Mutational analysis of a nanobody against an archaeal metal-dependent transcriptional regulator

The target was a metal-dependent transcriptional regulator from Archaea: MTNPEKLHVEQKHKISTEMYLKIIFLLKEETGEDPKPVDVVKELGISKGSVSEMLKKLVDEGYIQYESYGKITLTDKGLEHAKNVVRKYLVIKHFLKDILKISPETVHDEACNLEHAFSDESIAKLNILLKLMEKGL

The starting binder was a nanobody, numbered sequentially along its chain: QVQLQESGGGLVQPGGSLRLSCAASGSDLIFVNRGWYRQAPGKQREPVAISKADGTTEYAEPVKGRFTISRDNAQNKVYLQMNSLKPEDTAVYYCWLKGIYPGRESWGQGTQVTVSS

In silico complex, binder last:
């Protein structure tokens, strides 16, 4: 019998893992610099203590390398995971914005919520569908 | 800030072609919006061609069918192929980058394109 509280904690950890890896990756892409914990605190709008605790878990799980006062770097595992989350975000955002015509104010937040729920297979098939719709088929 | 460097500008006769290139420093740039803006003398900077992170492209109406944007993520470069150039295309062309989140912008220093007989 699966413990409902354990499933809830595991799902929250999955979502937090994806959220952190995505923001660490995206911050590096647009600034050219590996981010520091303060950058993550700022962009996620959560406490320094929560960020510090999660970064330790991400190190233990092999997603990042991080030293006190230092920059956060993605491992190969972390980088591939982050790229996958961003790909899902972009496919979902394109669908919501350009096909469903969801208002710009809500598209980002909905895509961020949905990126954690879509499987790789679902995203791949959705992307194929989007390509066909752009061609007018 | 990501450092952007344009090249490929110059003087060309009407009807001619130029290819602009923009190199970006730093890590591989996969999920960013890239593009080209231009500023003609006495005018405001305006978008020319945008390659969005989601794989779609947008062109300003005056350049549709004449200009083509492309990108090489492996080399962190973006290109603007400019064909059938007209005197009104004379401007400083700026390379542009915008992250998808938080959405910070980076700009190149600009490269001059002059279309004159």
């Amino acid at each position: 019998m699966t413990n409902p509280e354990k499933l809830h904690v595991e799902q929250k950890h999955k979502i937090s893992t994806e959220m952190y890896l995505k923001i660490i990756f995206l911050l590096k892409e647009e600034t050219g610099e590996d981010p520091k914990p303060v950058d993550v605190v700022k962009e996620l709008g959560i406490s320094k203590g929560s960020v510090s605790e999660m970064l330790k878990k991400l190190v233990d799980e092999g997603y990042i390398q991080y030293e006190s006062y230092g920059k956060i770097t993605l491992t190969d595992k972390g980088l591939e995971h982050a790229k996958n989350v961003v790909r899902k975000y972009l496919v979902i955002k394109h669908f919501l914005k350009d096909i469903l015509k969801i208002s710009p104010e809500t598209v980002h937040d909905e895509a961020c919520n949905l990126e954690h729920a879509f499987s790789d297979e679902s995203i791949a098939k959705l992307n194929i569908l989007l390509k066909l719709m752009e061609k007018g088929l | 800030q990501v450092q952007l460097q344009e090249s490929g500008g110059g003087l060309v006769q009407p009807g001619g072609s130029l290819r602009l290139s923009c190199a970006a420093s730093g890590s591989d740039l996969i999920f960013v919006n890239r593009g080209w803006y231009r500023q003609a003398p006495g005018k405001q900077r305006e978008p020319v061609a945008i390659s969005k992170a989601d794989g779609t492209t947008e062109y300003a109406e005056p350049v549709k069918g004449r200009f083509t944007i492309s990108r090489d993520n492996a080399q962190n470069k973006v290109y603007l192929q400019m064909n059938s150039l007209k005197p009104e295309d004379t401007a400083v062309y700026y390379c542009w980058l915008k992250g998808i989140y938080p959405g910070r912008e980076s700009w190149g220093q600009g490269t001059q394109v002059t279309v004159s007989s």

All structures and binding outcomes were predicted from modeled complexes, and none was measured.

All told, the Ile30Asp/Tyr101Leu design was predicted to bind about as strongly as the starting sequence, which remained the reference. Binder Asp30 kept a backbone hydrogen bond to target Glu29 but lost contact with target Lys83. Binder Leu101 left target Ile23 and His108 for Leu26, Leu27, Glu30 and Glu43, taking over contacts from binder Pro102. Gains and losses may have canceled.

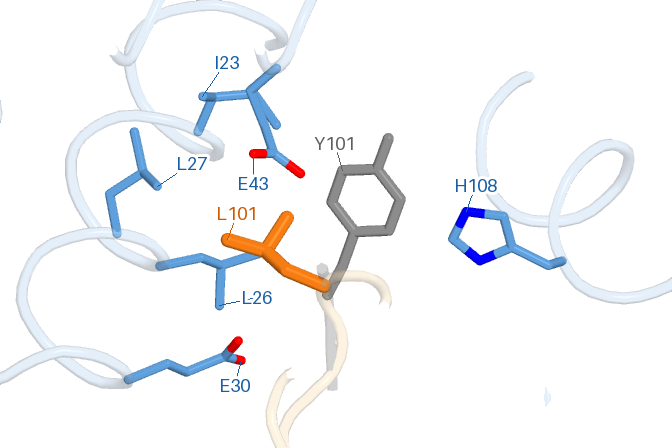
Binder Tyr101Leu, with the old side chain in gray, the new one in orange, and target residues including Ile23, Leu26 and Leu27 in blue. In every panel, a dashed line is a polar contact in that particular model; the text goes by what most predictions agree on, which may be fewer bonds.

Checked in silico, Thr56Val/Gly99Arg looked like a major downgrade. Binder Thr56 and Gly99 had only grazed target Glu134 and Glu30, respectively, and the mutant could not be placed reliably. Such light contacts did not explain the loss, although the CDR3 loop may need glycine's small size or flexibility.

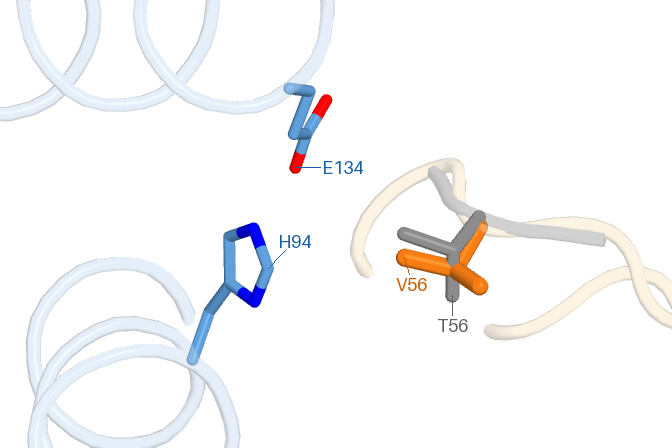
Binder Thr56Val overlaid on the reference pose, with target His94 and Glu134.

The Asp28Leu/Ile30Asn design was predicted to associate far less readily than the reference. In the binder's CDR1, Asp28 had brushed target Glu29, while Ile30 had bonded to it through the backbone and rested against target Lys83. No dependable binding mode emerged, and the effects of the two mutations could not be separated.

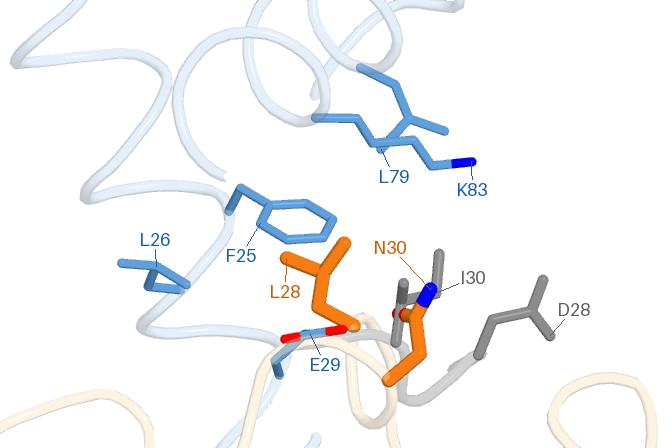
Binder Asp28Leu and Ile30Asn overlaid on the reference pose, with target Glu29 and Lys83.

As far as predicted binding went, Ile100Phe/Tyr101Pro was highly detrimental. Binder Ile100 had occupied a hydrophobic patch of target Leu26, Tyr89 and Leu90, and binder Tyr101 had met target Ile23 and His108. The mutant's placement was uncertain. Phenylalanine may have fit the patch poorly, or proline may have distorted the loop.

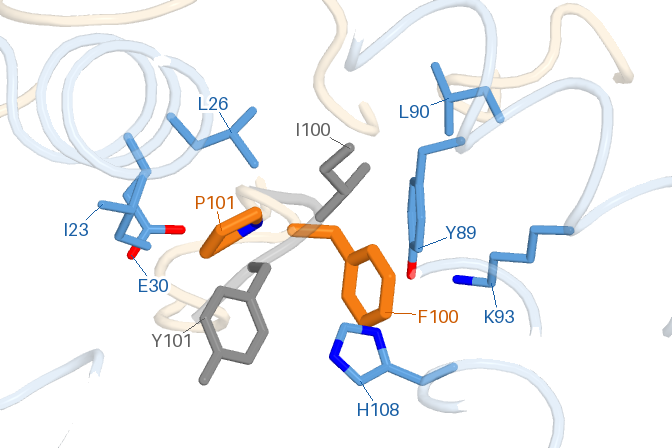
Binder Ile100Phe and Tyr101Pro overlaid on the reference pose, with target Ile23, Leu26 and Tyr89.

The model indicated that Gly99Val/Gly103Tyr greatly weakened the interface. Both binder glycines had lain by target Glu30, with Gly103 forming a backbone hydrogen bond to it. No convincing complex was obtained, possibly because the added side chains disfavored the bound shape of CDR3.

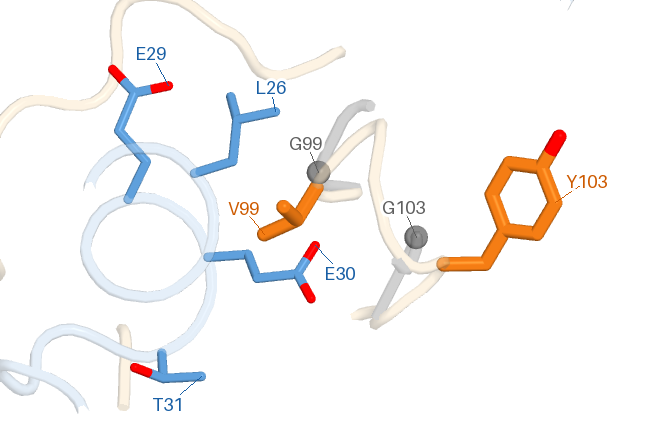
Binder Gly99Val and Gly103Tyr overlaid on the reference pose, with target Glu29, Glu30 and Thr31.

Overall, the Tyr101Leu/Pro102Leu design was predicted to bind more strongly, and it became the reference. Binder Leu101 kept contact with target Ile23 and exchanged His108 for Leu26 and Leu27. Binder Leu102 retained target Leu27 and Glu30 but lost Glu43, and both leucines gained backbone hydrogen bonds to Glu30. Leucine plausibly suited this nonpolar helix face, and replacing proline freed a backbone NH.

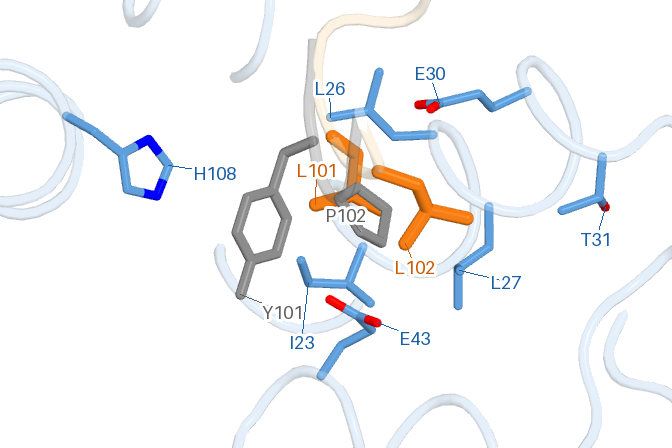
Binder Tyr101Leu and Pro102Leu with target Ile23, Leu26, Leu27 and Glu30.

Evaluated computationally, Thr56Ser/Leu101Tyr appeared to be a downgrade. Binder Ser56 lost threonine's packing against target His94. Binder Tyr101 left target Ile23 and Leu27, hydrogen-bonded to Lys22 and Glu115, and reached Tyr89, His108 and Cys112. Binder Ala53 and Ile100 also lost target Leu90 and Leu26, respectively, suggesting that the new contacts did not repay the lost hydrophobic packing.

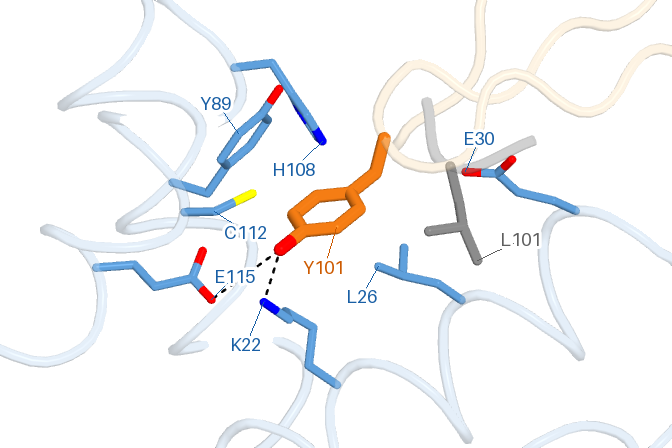
Binder Leu101Tyr with target Lys22, Tyr89, His108 and Glu115.

The Asp54Tyr/Leu102Val design was expected to associate less readily than the reference. Binder Asp54 had lain against target His94, near the like-charged Asp98, whereas Tyr54 contacted target Leu90 and hydrogen-bonded to Lys97. Binder Val102 no longer reached target Leu27. The lost packing may have outweighed any relief of charge repulsion.

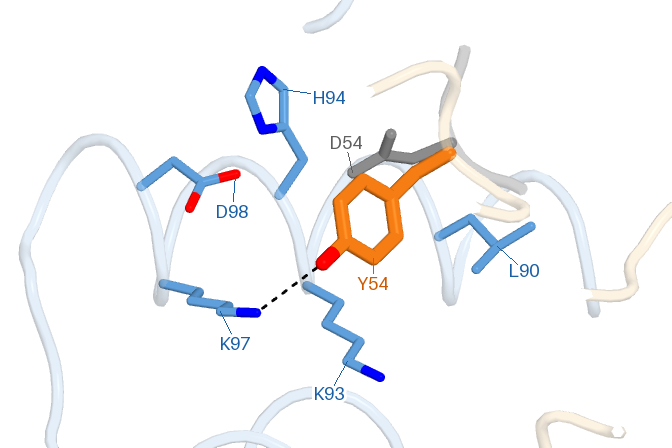
Binder Asp54Tyr with target Leu90, His94, Lys97 and Asp98.

For modeled binding, Ser27Glu/Val32Arg was detrimental. Binder position 27 stayed peripheral, while binder Arg32 added a salt bridge and a hydrogen bond to target Glu29, which valine had simply rested against. However, binder Ile30 and Phe31 lost their backbone bonds to Glu29, and binder Arg104 lost its backbone bond to target Glu30. The new arginine may have competed with the backbone for the glutamate.

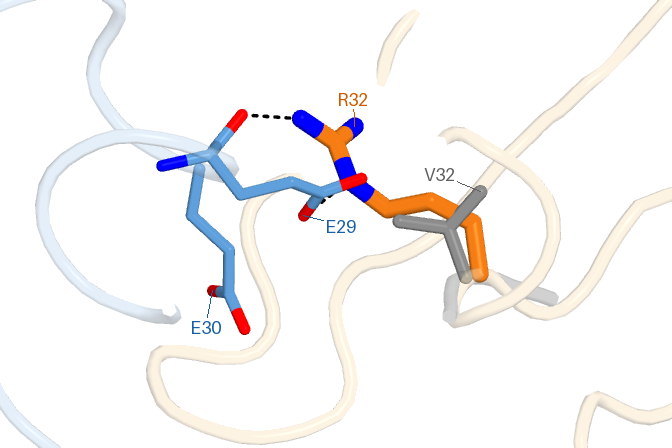
Binder Val32Arg with target Glu29 and Glu30.

According to the model, Ile100Met/Leu102Tyr weakened the interface severely. Binder Met100 kept target Leu26 and Leu90 and added Val86 and Tyr89. Binder Tyr102 kept leucine's contacts and added packing and a hydrogen bond with target Glu43. The contacts did not explain this result.

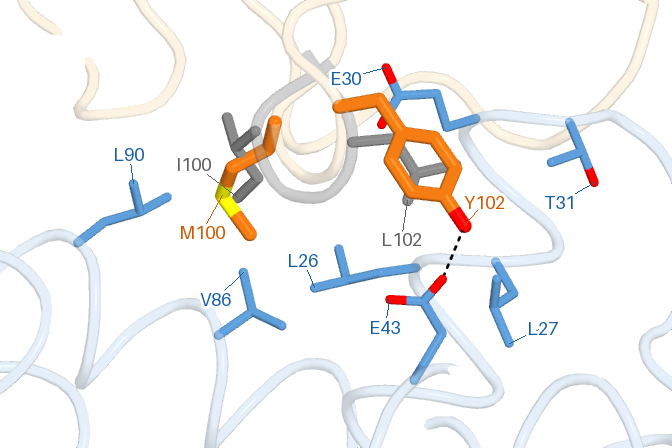
Binder Ile100Met and Leu102Tyr with target Leu26, Glu43, Val86 and Leu90.

On balance, the Leu29Glu/Gly99Val design was predicted to bind far more weakly. Binder Leu29 and Gly99 had made only marginal contact with target Glu29 and Glu30, respectively, and the mutant had no well-defined placement. Repulsion from those target glutamates or strain in CDR3 could have been responsible.

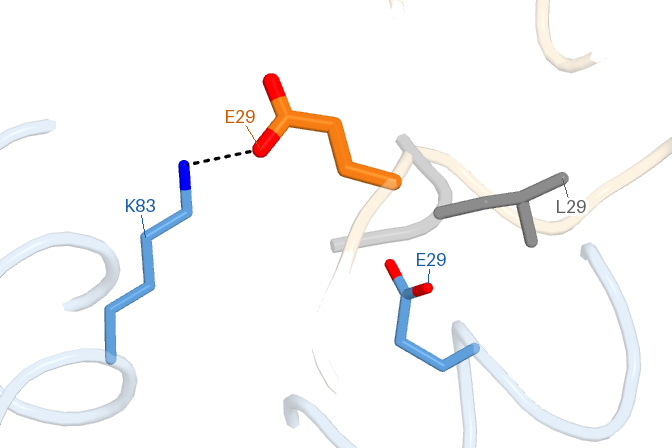
Binder Leu29Glu with target Glu29 and Lys83.

In silico, Phe31Leu/Leu102Ile looked like a large downgrade. Binder Phe31 had nestled among target Phe25, Lys83, Val86 and Leu90, and binder Leu102 against target Leu27 and Glu30. The new complex could not be modeled with confidence. Leucine may have underfilled the aromatic site, or a beta-branched residue may have suited position 102 poorly, consistent with the earlier valine design.

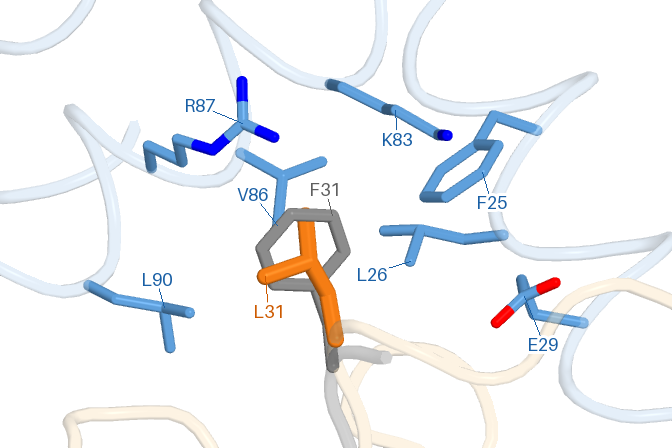
Binder Phe31Leu with target Phe25, Lys83, Val86 and Leu90.

The Phe31Tyr/Gly99Tyr design was computed to associate much less readily than the reference. Binder Tyr31 lost target Lys83 and the backbone bond to target Glu29. Binder Tyr99 pressed against target Glu30, which glycine had scarcely reached, while binder Ile30 and Val32 lost contacts with Glu29. Extra bulk at either site may have shifted CDR1.

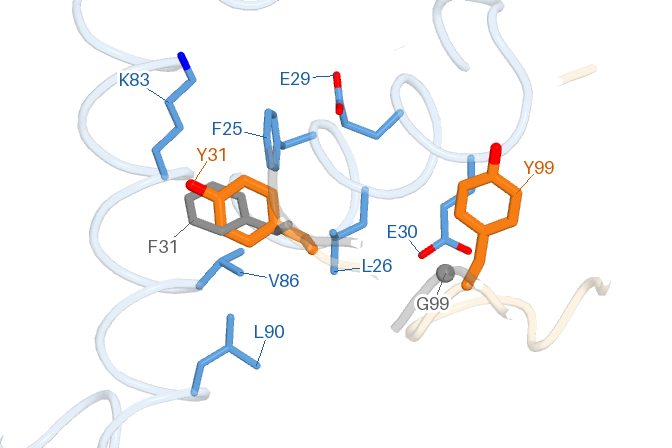
Binder Phe31Tyr and Gly99Tyr with target Phe25, Glu29, Glu30 and Lys83.

In terms of predicted binding, Asn33Asp/Gly103Lys was beneficial, and this design became the reference. Binder position 33 made no stable target contact before or after, and binder positions 103 and 104 lost their backbone bonds to target Glu30. Binder Ile100 gained such a bond, while binder Ser27 packed against target Glu29 and bonded to its backbone. The benefit was probably indirect and could not be assigned to either mutation.

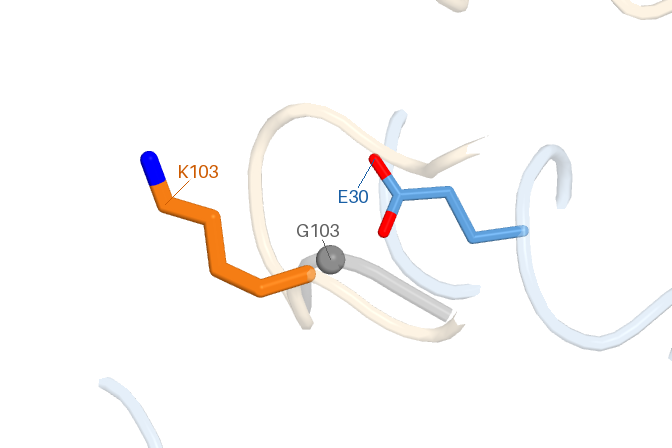
Binder Gly103Lys with target Glu30.

The model suggested that Phe31Tyr/Leu101Val sharply weakened the interface. Binder Tyr31 lost target Lys83, Arg87 and the backbone bond to Glu29, much as in the previous Phe31Tyr design. Binder Val101 gained target Tyr89 but lost Ile23 and Leu27. Both the added hydroxyl and the shorter aliphatic side chain may have impaired the fit.

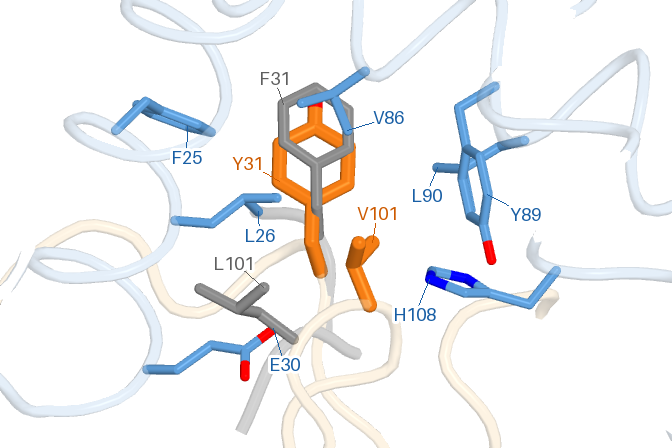
Binder Phe31Tyr and Leu101Val with target Phe25, Leu26, Val86 and Tyr89.

All told, the Gly99Phe/Ile100Val design was predicted to bind much more weakly. Binder Phe99 lay against target Glu29 and Glu30, but binder Val100 lost isoleucine's hold on target Leu26, Tyr89 and Leu90, along with the backbone bond to Glu30. Binder Leu101 also left target Ile23 and Leu27, suggesting that CDR3 had been displaced.

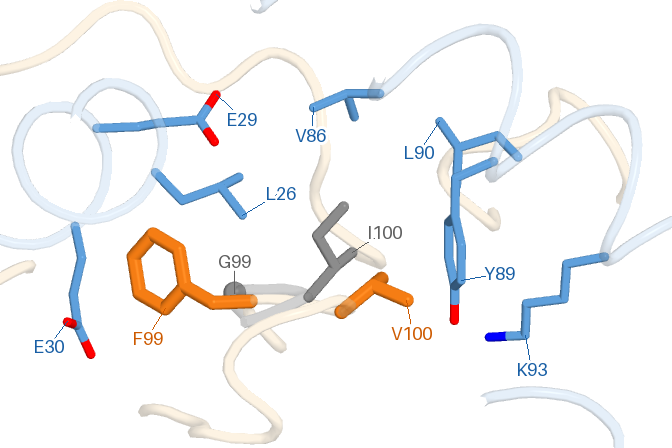
Binder Gly99Phe and Ile100Val with target Leu26, Glu29, Glu30 and Tyr89.

The best design overall carried Asn33Asp, Tyr101Leu, Pro102Leu and Gly103Lys. Its interface was modeled confidently, and it was predicted to bind far better than the starting nanobody. Its sequence was: QVQLQESGGGLVQPGGSLRLSCAASGSDLIFVDRGWYRQAPGKQREPVAISKADGTTEYAEPVKGRFTISRDNAQNKVYLQMNSLKPEDTAVYYCWLKGILLKRESWGQGTQVTVSS

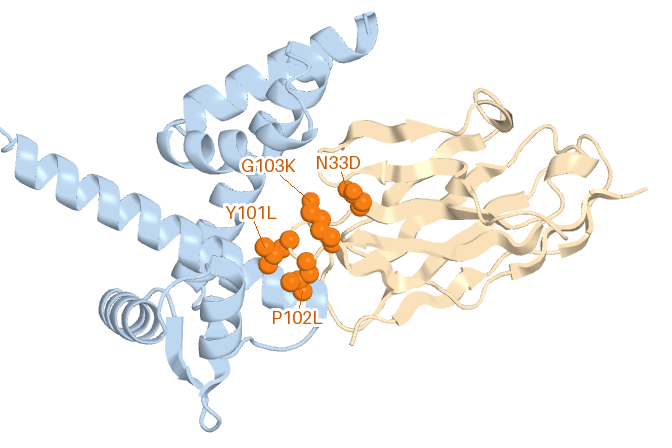
The whole final complex, with the target in pale blue, the binder in pale orange and the side chains that differ from the start as orange spheres.

The predictions favored a binder that covered the target's helices with well-fitted nonpolar side chains. These were binder Phe31 against target Phe25, Val86 and Leu90, binder Ile100 against target Leu26, Tyr89 and Leu90, and binder Leu101 and Leu102 over target Ile23, Leu26 and Leu27. They also favored backbone hydrogen bonds from CDR1 to target Glu29 and from CDR3 to target Glu30, with binder Asp33 and Lys103 retained as a pair. Because mutations came in pairs, individual liabilities remained inferences, but the predictions argued against replacing binder Gly99, Phe31 or Ile100, shortening either CDR3 leucine to valine, or trading backbone bonds for a salt bridge.